User: How does this 74-residue minibinder sit on its target, a DUF427 domain-containing protein from Nisaea?

Target: MFDQVLVARIGDTEIARAAERETLTIEGSVYFPPETVNFELLRESEMRTRCPWRGEALYYDVLDQDRIVTNAAWSYPRPTKKAARIRNFVSFWKEVIVSPL

Starting design: DERMEEFRREVAEEFYERRFGGEDEGFVARMVRILREAGLFDQELAVFAYKLERSDAVSLEDVERLLRRFLRER

The predicted pose of the binder on its target:
């Protein structure tokens, strides 16, 4: 079994990198362990959403060199007990592309 | 799956109770169907619900209009 590395990128900027087996994929979204994410490129936003089985999502803007991509990442800092494994994991969407290295 | 359908129902029930100003026994079922047919994954549905709450929508027609806009802009 090949141990693929997944990378989250926006344009030429790498935001996160992890071995695939260290990530979690839930409902088609890839979640990166917090220690693999470059939080210097993230800025916490005010948007909050609620998912009945995961809890409250906290959102981040992603910094792409000279611009900011609003609400392009999210995490669950206080997940429900059922979703405890994703605590603080970060997922990306929109202009942030997750792909193998 | 069953979790996504439950999530859709919660969104529809919240809207019906807080925003729709009448009685319509089929409303929730129709809204669940609309949300299911849109094909939103869980995080998209969560964001759509957030936007819906901050909108002036009060009818199913309003929900459909906002959903079409949401799908176009993602």
């Amino acid at each position: 079994m090949f141990d693929q590395v997944l990378v989250a990128r926006i344009g030429d900027t790498e935001i996160a990198r992890a071995a695939e087996r260290e990530t979690l994929t839930i409902e088609g979204s890839v979640y990166f362990p917090p220690e693999t994410v470059n939080f210097e490129l993230l800025r916490e936003s005010e948007m909050r959403t609620r998912c009945p089985w995961r809890g409250e999502a906290l959102y981040y803007d992603v910094l792409d060199q000279d611009r900011i991509v609003t609400n392009a990442a999210w995490s669950y800092p206080r997940p429900t007990k059922k979703a405890a494994r994703i605590r603080n994991f970060v997922s990306f969407w929109k202009e942030v592309i997750v792909s193998p290295l | 799956d069953e979790r996504m359908e439950e999530f859709r129902r919660e969104v529809a029930e919240e809207f019906y109770e807080r925003r729709f100003g009448g009685e319509d026994e089929g409303f929730v079922a129709r809204m669940v169907r609309i949300l299911r047919e849109a094909g939103l994954f869980d995080q998209e549905l969560a964001v759509f619900a957030y936007k819906l709450e901050r909108s002036d929508a009060v009818s199913l027609e309003d929900v459909e209009r906002l959903l079409r806009r949401f799908l176009r802009e993602r």

Reply: The structures and every gain, loss or tie described here are computed estimates, not measurements. On binder helix 1, R3, M4 and F7 lie against target W53, while F7 and E10 meet target P52. Helix 3 sets D42 beside target R54, Q43 among aromatic side chains, and V47 and Y50 against target M47.

User: Binder Q43 hydrogen-bonds to target Y59, W74 and Y76 and touches W74 and W93. Would Q43M bind better or worse than the start?

Reply: Worse, by prediction. Methionine rests against target Y59 and W74 but makes none of those hydrogen bonds, which probably explains the decline.

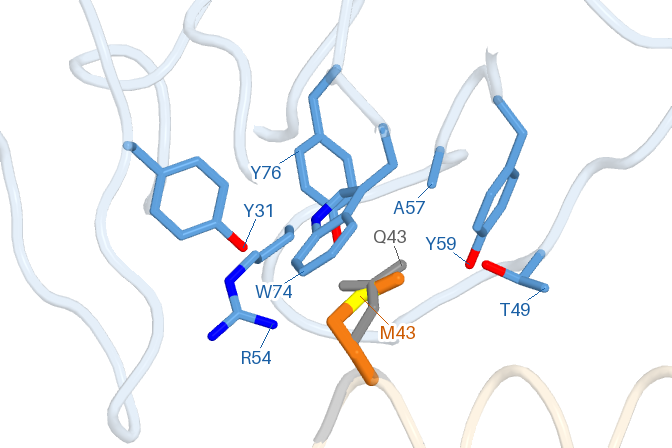
Q43M near target Y59, W74 and Y76, with the old side chain gray, the new one orange and target residues blue. Each close-up shows one of several predicted models, with close polar atoms joined by dashes; a bond that most other predictions lack is treated as absent in the text.

User: Should I expect Q43H, replacing the same glutamine, to boost binding?

Reply: No, expect about the same, so glutamine stays. Histidine touches target Y59, W74 and W93 and keeps the Y59 hydrogen bond, which may be the one that matters.

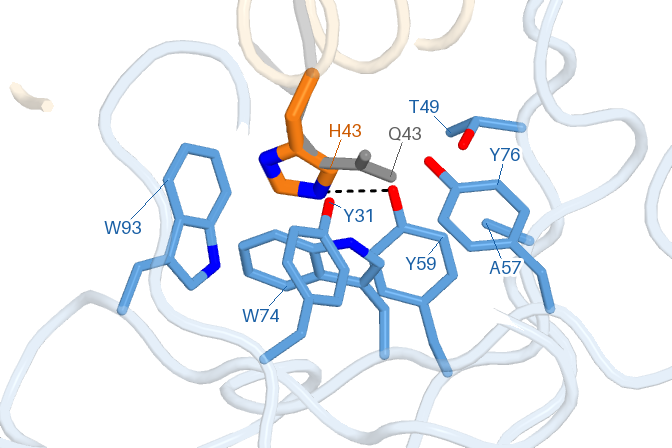
Q43H among target Y59, W74 and W93.

User: Binder F7 lies against target P52 and W53. Does F7L improve recognition?

Reply: No, predicted recognition worsens. Leucine reaches P52 but not W53, suggesting that the larger ring spans this target loop better.

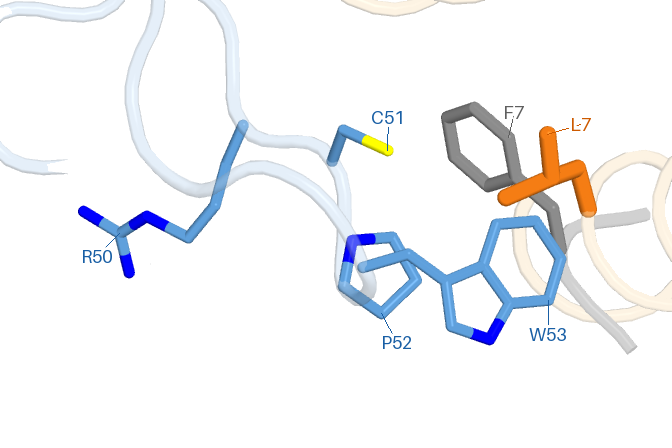
F7L beside target P52 and W53.

User: Binder E44 touches target W93. Is the binder worse after E44L, paired with F7Y at that loop?

Reply: Yes, it is predicted to bind far worse. No reliable placement emerges, so contacts cannot explain the drop, and neither change can be singled out.

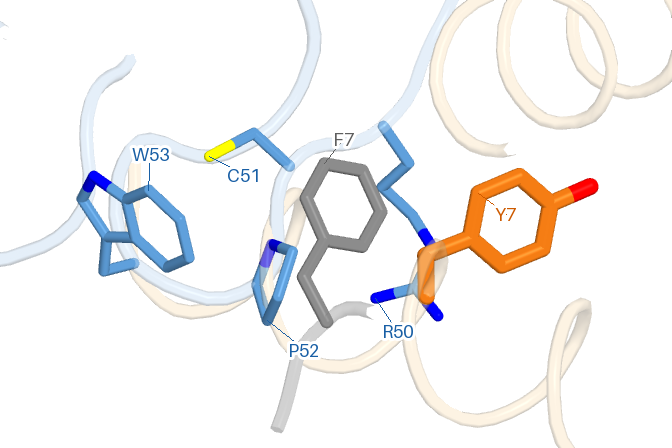
F7Y laid onto the earlier design's pose, near target P52 and W53.

User: Binder F41 and E44 both meet target W93. Would the F41M, E44W mutant bind better or worse than the running best?

Reply: Far worse, as modelled. Its position on the target is uncertain, and either change or both could be responsible.

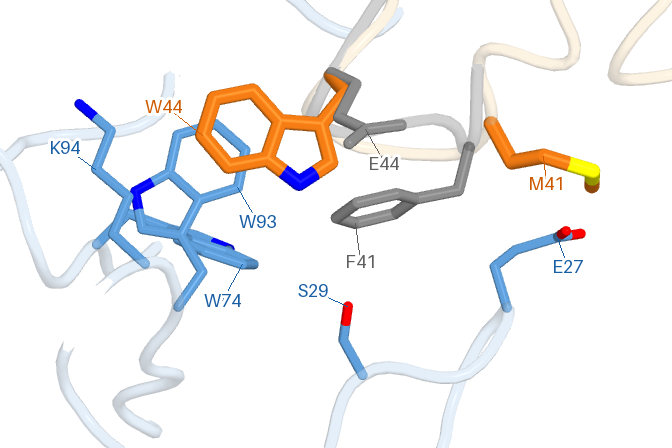
F41M and E44W laid onto the earlier design's pose, near target E27 and W93.

User: Binder Y50 rests on target M47 and T49, and Q43 bonds to the aromatic cluster. Should I expect a boost from Q43L with Y50L?

Reply: No, expect a steep decline, with no dependable bound arrangement. Losing both a hydrogen-bonding amide and a broad ring may contribute.

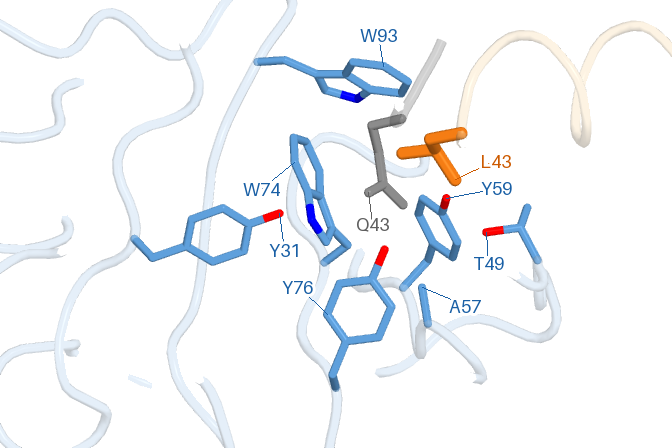
Q43L laid onto the earlier design's pose, among target Y59, W74 and Y76.

User: Does E44V alone, at the contact with target W93, improve recognition?

Reply: No, computed recognition worsens sharply, and the binder cannot be placed with confidence. Valine suits helices poorly, but leucine and tryptophan here also appear in unplaced mutants, so losing the polar glutamate may be the shared problem.

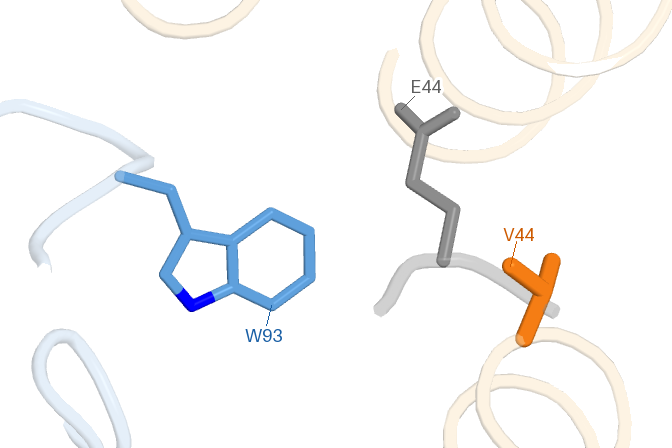
E44V beside target W93.

User: Binder D42 forms a salt bridge with target R54 and touches E27 and W53. Is the binder worse after D42A?

Reply: No, it is predicted to bind better, and D42A is carried forward. Alanine gives up the salt bridge but still touches W53, and its backbone hydrogen-bonds to target E27. Binder F41 now meets E27 too, binder D1 no longer sits near that like charge, and binder E10 and E44 lose their contacts. Removing an acid beside E27 plausibly relieves repulsion.

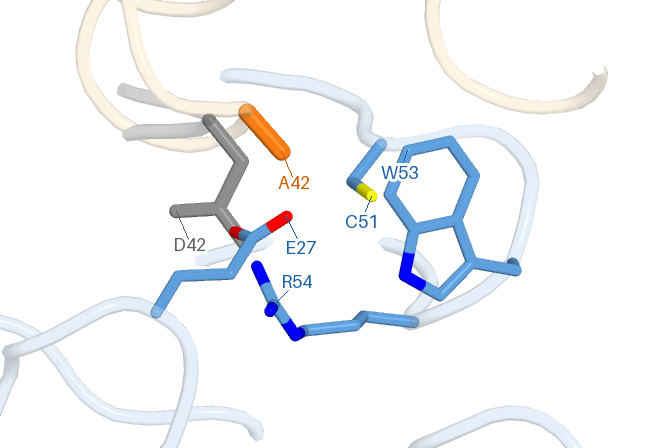
D42A near target E27, W53 and R54.

User: Binder Q43 still bonds to target Y59, W74 and Y76, while F70 on helix 4 has no consistent contact. Would Q43R with F70I bind better or worse than the new running best?

Reply: Far worse in the prediction, with no trustworthy pose. Arginine may be too long or too charged for this site, but F70I could also contribute.

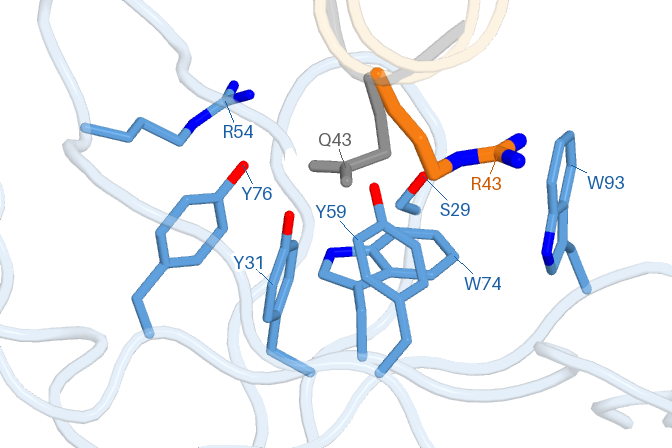
Q43R laid onto the earlier design's pose, near target R54, Y59 and W74.

User: Should I expect a boost from replacing that glutamine through Q43L alone?

Reply: No, expect a decline. Leucine touches target Y59, W74 and W93 without hydrogen bonding, and binder F41 and A42 lose hold of target E27. Nonpolar contact apparently cannot replace the polar one.

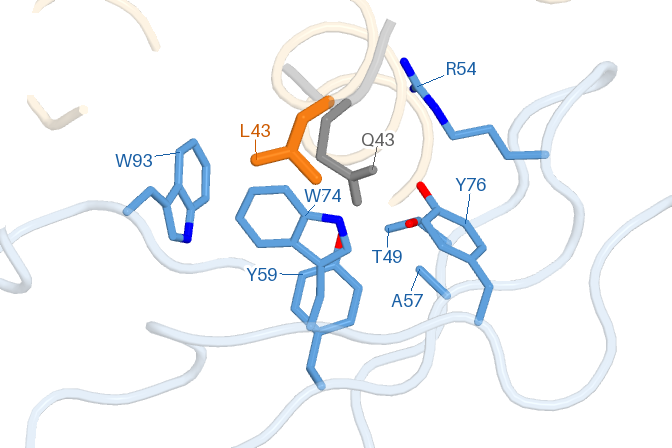
Q43L among target Y59, W74 and W93.

User: Does F70W, where the binder lacks a regular contact, improve recognition?

Reply: No, modelled recognition is essentially unaffected, so F70 stays. Tryptophan finds no lasting contact either, which probably accounts for the tie.

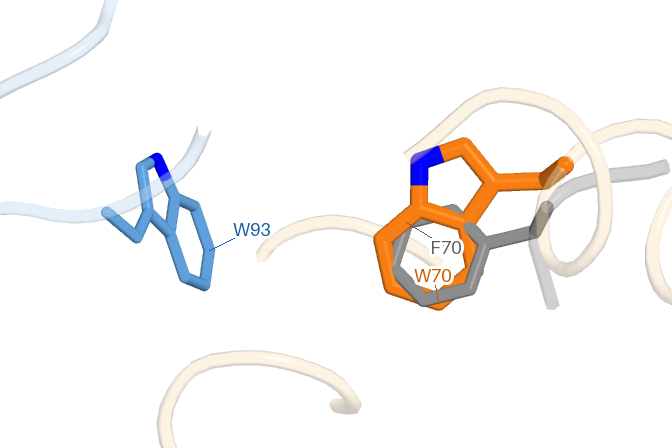
F70W near target W93.

User: Back at the glutamine bonded to target Y59, W74 and Y76, is the binder worse after Q43V?

Reply: Yes, predicted binding is weaker. Valine only leans on W74, and its inability to form side-chain hydrogen bonds is the likely cost.

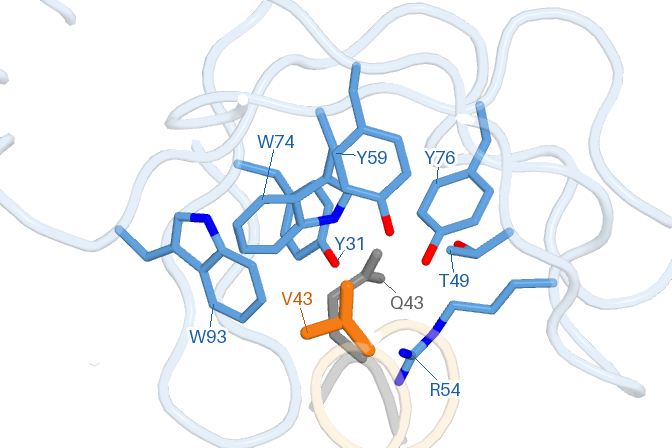
Q43V near target Y59, W74 and Y76.

User: Would Q43Y, at that same site, bind better or worse than the running best?

Reply: Worse, as computed. Tyrosine touches target E27, W74 and W93 and makes a backbone hydrogen bond to E27, but none to Y59. Binder F7 also loses target W53. A polar group seems to need the proper geometry here.

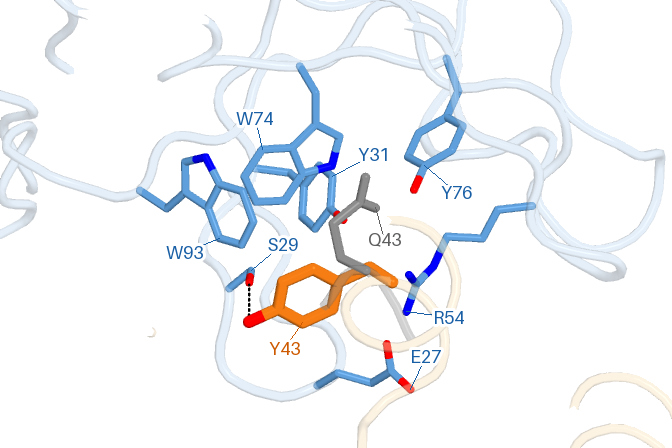
Q43Y among target E27, W74 and W93.

User: Binder E17 on helix 1 and D62 on helix 4 have no persistent target contacts. Should I expect E17R with D62E to boost binding?

Reply: Yes, a boost is predicted, and both join D42A in the running best. Neither new residue engages the target steadily, so contacts do not explain the gain or show which change matters. Binder Q43 even loses its hydrogen bonds to target W74 and Y76, though it keeps the one to Y59.

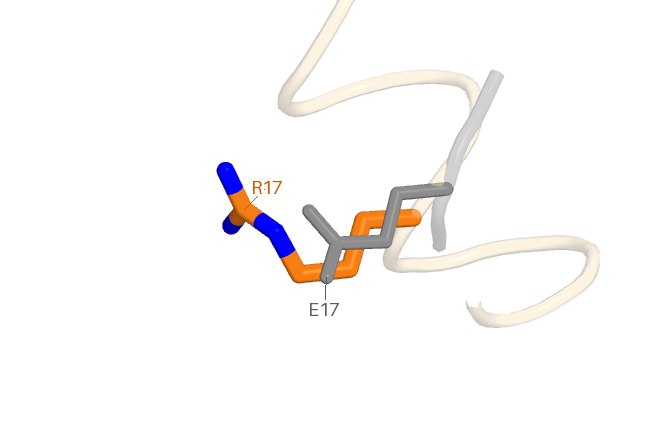
E17R, with no target residue close enough to be drawn.

User: Binder F7 now touches target C51, P52 and W53. Does F7M improve recognition?

Reply: No, predicted recognition worsens greatly. Methionine keeps P52 and W53 but misses C51, and binder F41 and A42 part from target E27. Binder Q43 regains its lost hydrogen bonds without rescuing the mutant. As with leucine, an aliphatic chain seems a poor substitute for the flat ring.

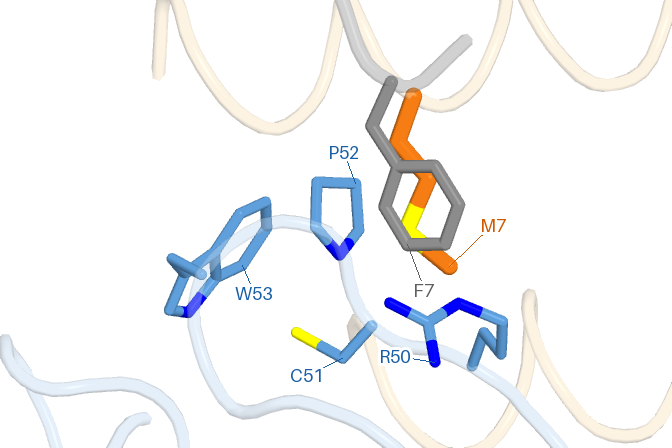
F7M beside target C51, P52 and W53.

User: F41, in the binder loop before helix 3, rests against target E27. Is the binder worse after F41T?

Reply: No, it is expected to bind better, and the change is kept. Threonine also touches E27. A small polar residue may suit that acidic neighbor, though the contacts alone do not show why.

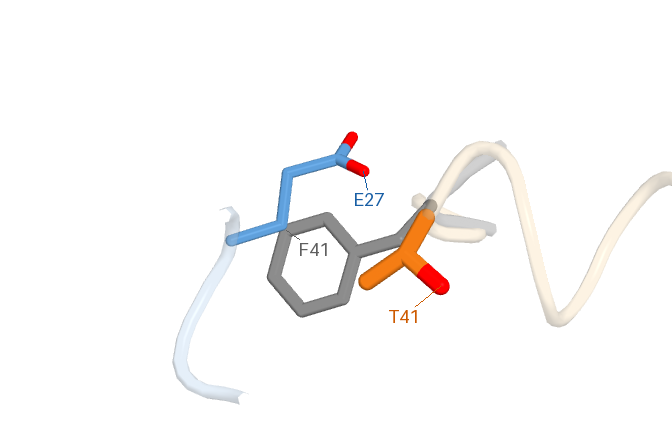
F41T beside target E27.

User: Which design is best overall?

Reply: The one carrying E17R, F41T, D42A and D62E, predicted to be far better than the start, with a confidently modelled interface.

Final design: DERMEEFRREVAEEFYRRRFGGEDEGFVARMVRILREAGLTAQELAVFAYKLERSDAVSLEEVERLLRRFLRER

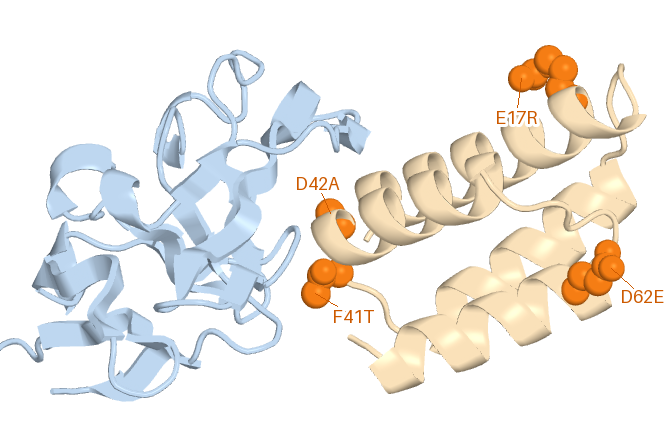
The final complex, with the target pale blue, the binder pale orange and side chains that differ from the start as orange spheres.

User: What does this target want from a binder?

Reply: The predictions favor phenylalanine at binder position 7 against target C51, P52 and W53, and glutamine or histidine at 43 to hydrogen-bond with target Y59. Beside target E27, they favor small uncharged residues: threonine at 41 and alanine at 42. Binder R17 and E62 help as a pair, for unclear reasons.

The remaining contacts are binder R3 and M4 on target W53, V47 on target M47, Y59 and W93, Y50 on target M47 and T49, and F70 on target W93, though their individual importance is not established.

The predictions argue against leucine or methionine at binder position 7, aspartate at 42, nonpolar side chains or tyrosine at 43, and valine, perhaps any hydrophobic residue, in place of E44.